Biochemist: The target is pyridoxamine 5'-phosphate oxidase from Streptomyces: MNPNDGFRELGRQECLDRLGGAPIGRVVHTRNALPAVVPVNFGLDGESAVVLRTSADSELARSIDGVVVAFEADAVDAAAHSGWSVVVTGHALVVSDPAEHDHLIRTGPRSWVASPRDVFIRIASELVTGRELVGGRTLYGVELPL

The starting design is a 77-residue minibinder: SETRRALRRHREQLEEGLRQLEASGNASEEMKEMVRVEIMLVALAEEHADRVTPKLLGHISAQVEEMLREVAAELAS

Backbone model:
Amino acid sequence: MNPNDGFRELGRQECLDRLGGAPIGRVVHTRNALPAVVPVNFGLDGESAVVLRTSADSELARSIDGVVVAFEADAVDAAAHSGWSVVVTGHALVVSDPAEHDHLIRTGPRSWVASPRDVFIRIASELVTGRELVGGRTLYGVELPL
Amino acid sequence: SETRRALRRHREQLEEGLRQLEASGNASEEMKEMVRVEIMLVALAEEHADRVTPKLLGHISAQVEEMLREVAAELAS
């Protein structure tokens, strides 16, 4: 660890703990020859997967089904000048089994946006990486009490 | 490790493919951006190769091979 860059690498469980407290993440993909970062509601399926919930009509579901993707979530505490970012890299599959879909409707992530028909996308948590910015520093050189 | 060497080879192939697309003058911006995103994903996996499972490596490799075929087709057109 180099304390001068202000970041600490998070282990797998630390990453999963952070993800468990966040309702929104995003997937990086390509749309119209530009990078696209689409915010989506998500939850965890234990330690094995990230589960996204999005509209059945969304370009996101069509573009990432069967694809290895990177999913990212983060949080910032601007007052404390701290935060974290986590990336889950893994194979994404749209949930097609009706029983699993119904289970996720009951127990999976909630959607903040009303949609007539939602789909769930499971991203295997095969590679989970993250960093945090350690609090107690300021952007203007004023030391904060530890 | 064999996983890190495989991922490094994938990244290098993608980087060479991107250089060729950039030099061709005819390659679509969408293809170039897709390759750039894939390079970033493979580089992340390479950095953490000791944590990449054979299953994930297999999926990444298949995806890279498909993309390299698409690059070759783009360059031939």

How does it sit?

Structural biologist: Its second and third helices lie across a largely hydrophobic patch of target strands, around V28, V68 and L127, and reach the target's loop residue A33. All structures and binding changes here are a model's predictions, not measurements.

Biochemist: Take E30A+Q63L. Binder E30 rests on target A33, while Q63 lies against target V68 and hydrogen-bonds to its backbone.

Structural biologist: The modelled interface deteriorates sharply, leaving no reliable pose. Leucine's side chain cannot make that hydrogen bond, a plausible cause, though the two substitutions aren't separated.

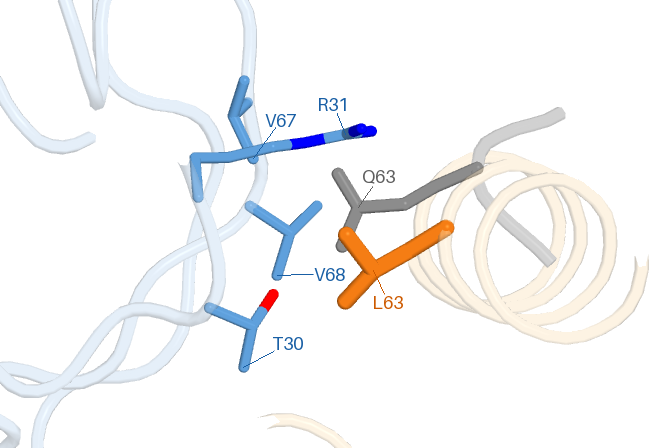
Q63L near target V67 and V68, with the old side chain gray, the new one orange and target residues blue. These views use one predicted model apiece and draw its polar contacts as dashes; the description keeps to bonds found in a majority of the models.

Biochemist: What about L41H? That leucine, in helix 2, sits against target V68, V69 and T89.

Structural biologist: This mutant is far less likely to bind, by the model, and cannot be placed confidently. A polar ring probably suits the valines poorly.

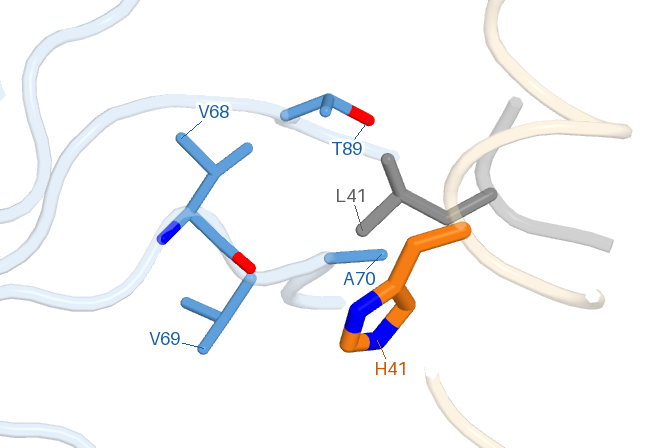
L41H with target V68, V69, A70 and T89.

Biochemist: And E29F, where the glutamate only grazes target A33?

Structural biologist: The predicted effect is neutral. Phenylalanine also just grazes A33, so the position seems peripheral.

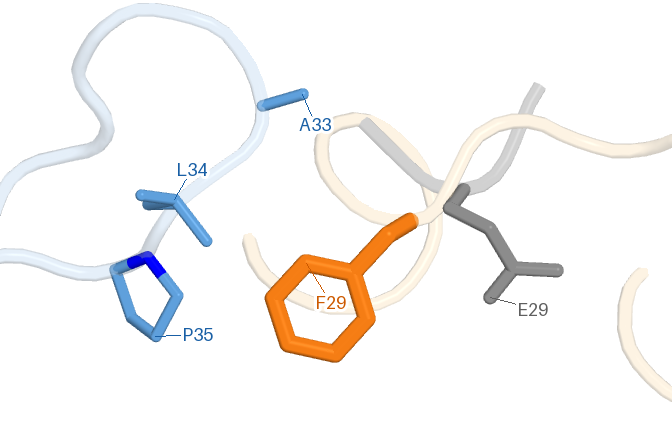
E29F beside target A33, L34 and P35.

Biochemist: Binder L44 brushes target V87, T89, L127 and T129. What does L44E do?

Structural biologist: The modelled interface holds about level. Glutamate hydrogen-bonds to target T129, perhaps just making up for the light nonpolar contacts it replaces.

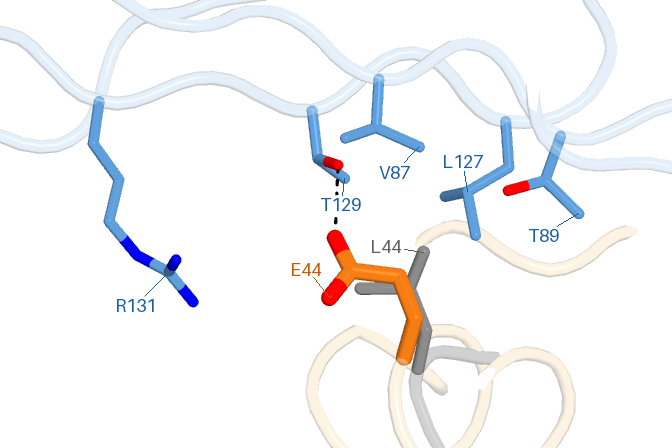
L44E among target V87, T89, L127 and T129.

Biochemist: And L44Q, with an uncharged amide replacing that same leucine?

Structural biologist: It is about as likely to bind as the incumbent, our best design so far, by the model. Glutamine also bonds to target T129, so charge seems to matter little here.

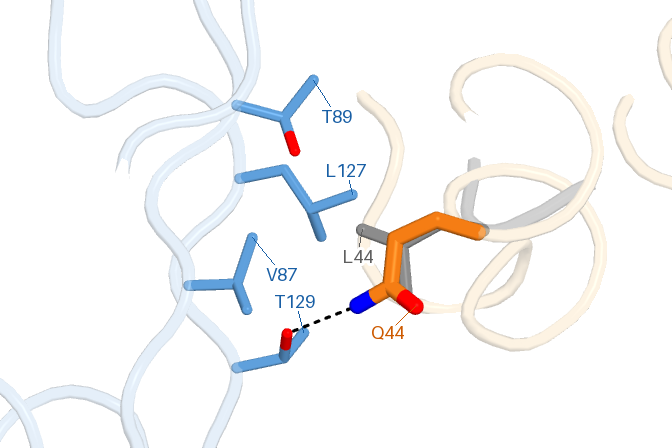
L44Q among target V87, T89, L127 and T129.

Biochemist: Consider E33A+T53I. Binder E33 lies against target T30, L34 and P35; T53, in a loop, has no consistent target contact.

Structural biologist: The predicted effect is negative, and the pose becomes uncertain. Alanine may be too short to cover those residues, but T53I could also disturb the binder's loop.

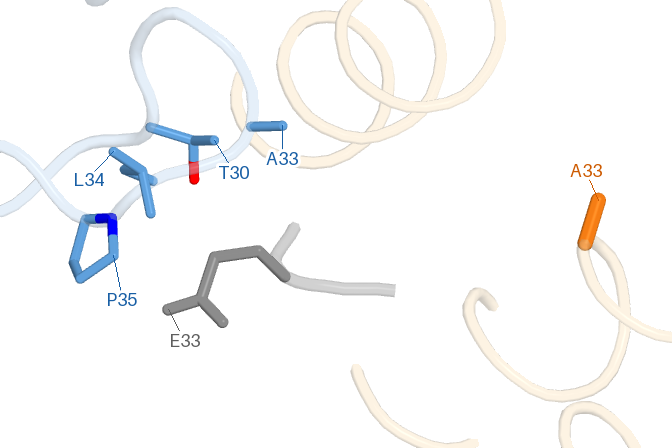
E33A, laid onto the earlier design's pose, with target T30, L34 and P35.

Biochemist: A45E changes a helix 2 alanine that just reaches target L127. What happens?

Structural biologist: The modelled interface deteriorates greatly, with no dependable placement. Pressing a carboxylate against a leucine would probably cost it water without supplying a partner.

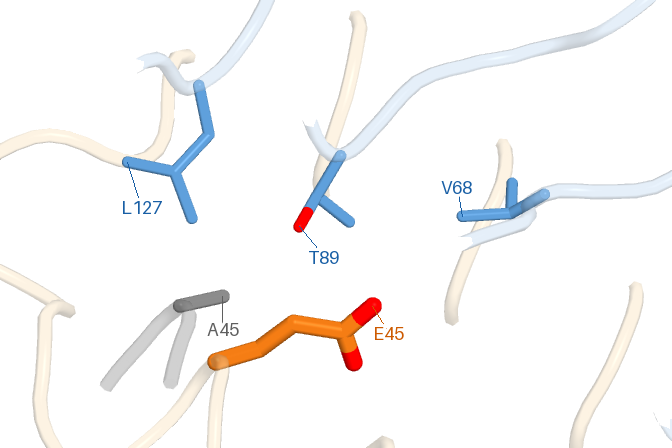
A45E near target V68, T89 and L127.

Biochemist: How about V52Y? That loop valine also touches target L127 only lightly.

Structural biologist: By the model, binding becomes much less likely, and no clear pose emerges. So faint a contact doesn't explain this; tyrosine may crowd the turn between the helices.

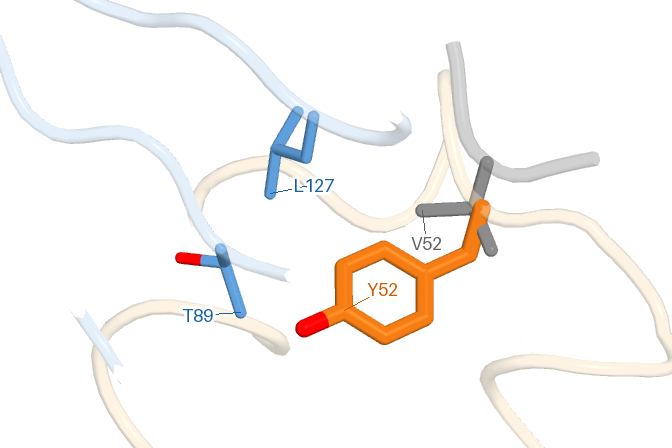
V52Y near target T89 and L127.

Biochemist: E33L+H48S pairs the glutamate on target T30, L34 and P35 with the histidine on target L127 and T129. How does it fare?

Structural biologist: The predicted effect is strongly negative, without a trustworthy pose. Serine would cover less than histidine, and leucine lacks glutamate's polar tip. Either could be responsible.

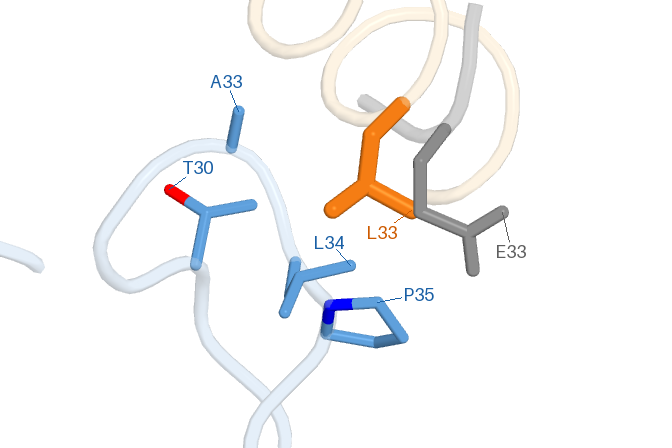
E33L with target T30, A33, L34 and P35.

Biochemist: What of Q63F, replacing the glutamine bonded to target V68's backbone?

Structural biologist: The modelled interface deteriorates severely and the binder finds no settled position. Phenylalanine adds bulk and offers no equivalent hydrogen bond.

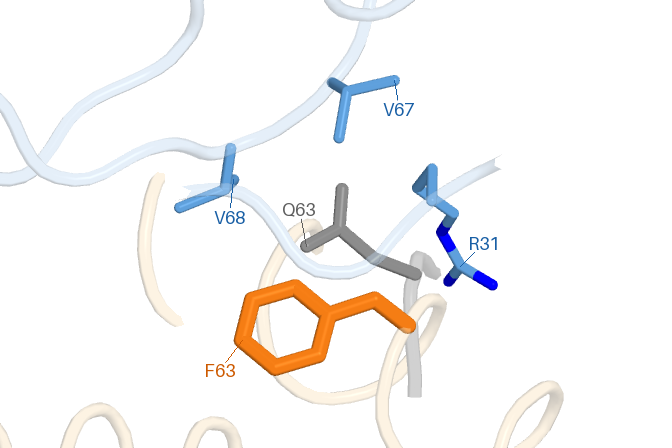
Q63F near target R31, V67 and V68.

Biochemist: Then H48L, at the histidine lying on target L127 and T129?

Structural biologist: That mutant is much less likely to bind, by the model, and its placement is unresolved. Hydrophobicity alone seems insufficient; histidine's flat, polar ring may better match a leucine beside a threonine.

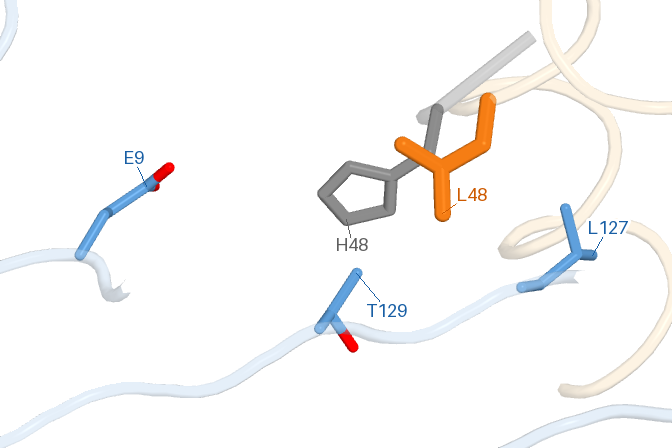
H48L with target L127 and T129.

Biochemist: Q63A trims the glutamine on target V68 to a methyl group. What follows?

Structural biologist: A large negative predicted effect, again without a credible pose. Since a small residue fares as poorly as a bulky one, the likely loss is glutamine's own fit and backbone hydrogen bond.

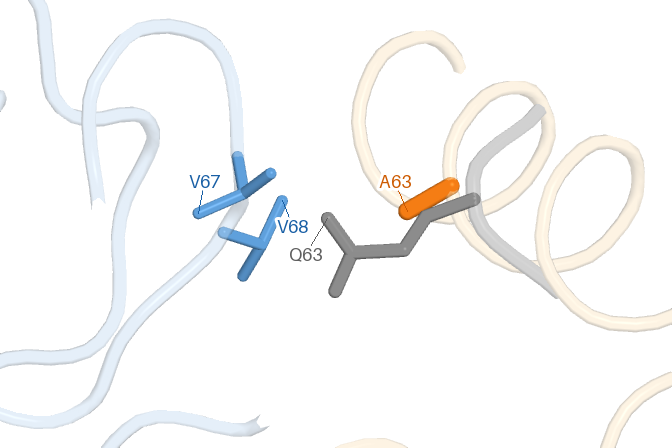
Q63A beside target V67 and V68.

Biochemist: Take L41N+H59Y. Binder L41 contacts target V68, V69 and T89, and H59, in helix 3, contacts target V68 and H91.

Structural biologist: The modelled interface deteriorates, and the pose is in doubt. Asparagine puts a polar group against the valines, as L41H does, but the tyrosine's share is unknown.

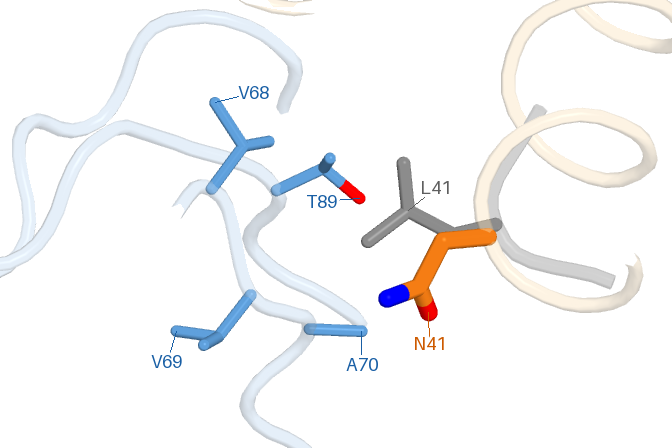
L41N with target V68, V69, A70 and T89.

Biochemist: What about E30D, shortening the binder glutamate on target A33?

Structural biologist: The predicted effect is negligible. Aspartate only skims target A33 and L34, suggesting that close packing here is dispensable.

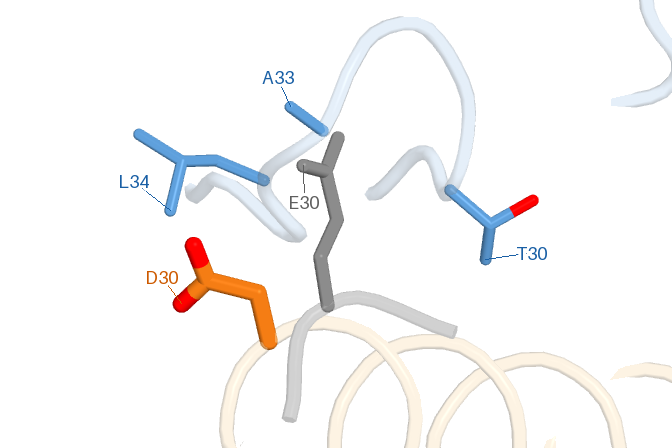
E30D near target T30, A33 and L34.

Biochemist: Now L44H+R51Q. The leucine brushes target V87, T89, L127 and T129, and the arginine rests on target L127.

Structural biologist: The modelled interface improves, making this the incumbent. Binder H44 both hydrogen-bonds to target T129 and packs against it, while Q51 keeps the L127 contact. That bond brings no gain with E44 or Q44, so the ring's packing or the removal of arginine may matter; neither substitution is isolated.

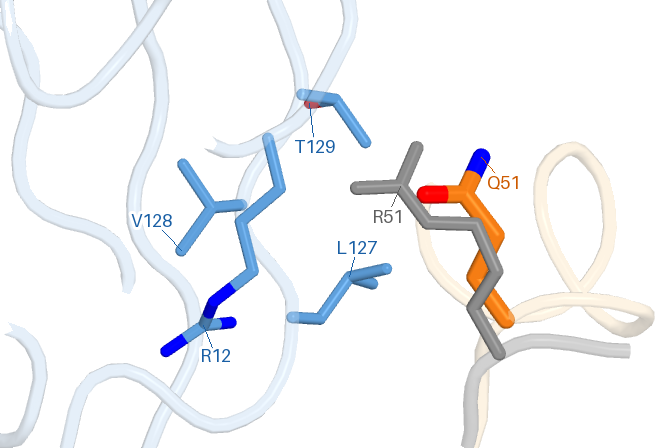
R51Q with target R12, L127, V128 and T129.

Biochemist: On that background, what does A45V do to the alanine grazing target L127?

Structural biologist: The mutant is more likely to bind, by the model, and is carried forward. Valine sits firmly against L127. Given A45E, the spot appears to want a little more bulk, provided it is nonpolar.

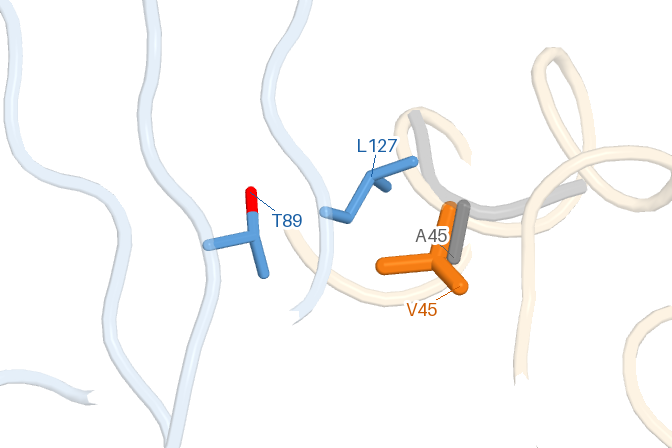
A45V with target T89 and L127.

Biochemist: And adding H59R, at the binder histidine against target V68 and H91?

Structural biologist: The predicted effect is positive, so it joins the incumbent. Arginine keeps both contacts, hydrogen-bonds to target H91 and forms a salt bridge with target E126. Its length probably lets it cover the valine while bringing its charge to the acid.

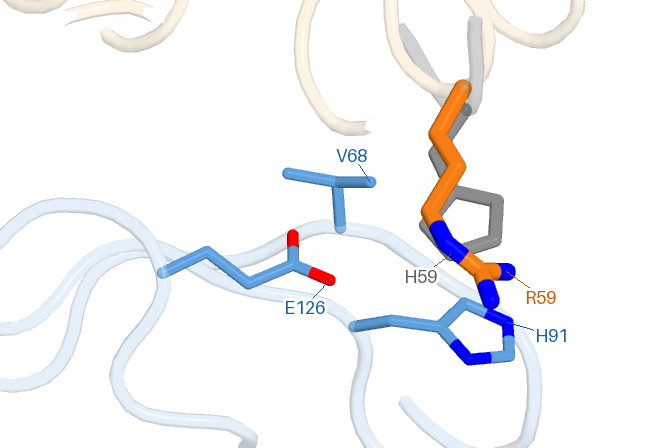
H59R with target V68, H91 and E126.

Biochemist: What about L41F+Q63W? In the incumbent, L41 lies on target V68, V69 and A70, and Q63 still bonds to the V68 backbone.

Structural biologist: The modelled interface deteriorates heavily, with no convincing pose, so the incumbent stands. Two large rings may crowd V68. Replacing Q63 is costly even on its own, so this says little about phenylalanine at 41.

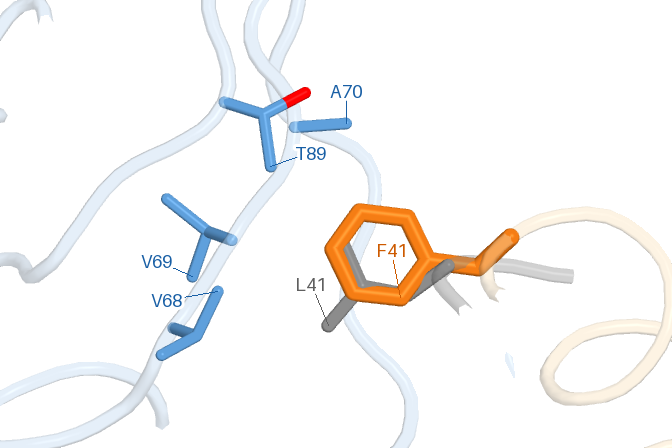
L41F with target V68, V69, A70 and T89.

Biochemist: Which design is best overall?

Structural biologist: The one carrying L44H+A45V+R51Q+H59R: SETRRALRRHREQLEEGLRQLEASGNASEEMKEMVRVEIMLVAHVEEHADQVTPKLLGRISAQVEEMLREVAAELAS

By the model, it is far more likely to bind than the starting design, and its interface is confidently placed. Here binder H44 settles against target V87, so its bond to T129 may not persist, and binder I60 also meets target V68.

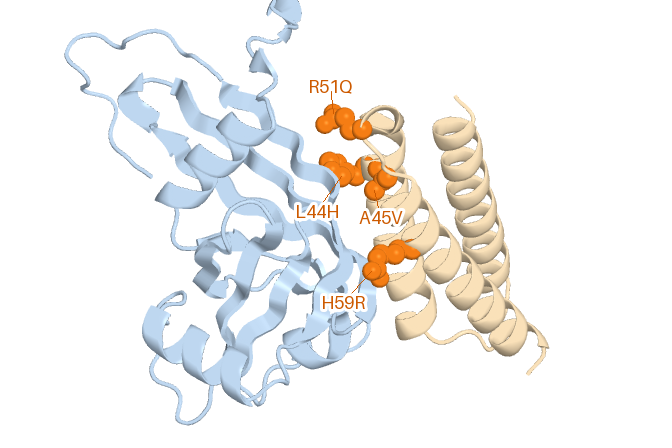
The whole final complex, target pale blue and binder pale orange, with side chains that differ from the start as orange spheres.

Biochemist: So what does this target want from a binder?

Structural biologist: The predictions favor aliphatic side chains on its hydrophobic strands: binder L41 on target V68, V69 and A70, and V45 on target L127. Around them they favor particular polar residues: Q63 bonded to the target's V68 backbone, H48 over target L127 and T129, and R59 reaching target H91 and E126. Binder H44 and Q51 are favored as a pair.

Binder E33, over target T30, L34 and P35, seems worth keeping, though it is only changed in pairs. Binder M34, V37 and L56 meet target T30, V28 and E126 respectively, but go untested. Positions 29 and 44 tolerate some variety, and 30 accepts aspartate.

The predictions argue against a polar residue at 41, an acid at 45, leucine at 48, tyrosine at 52 and giving up the glutamine at 63.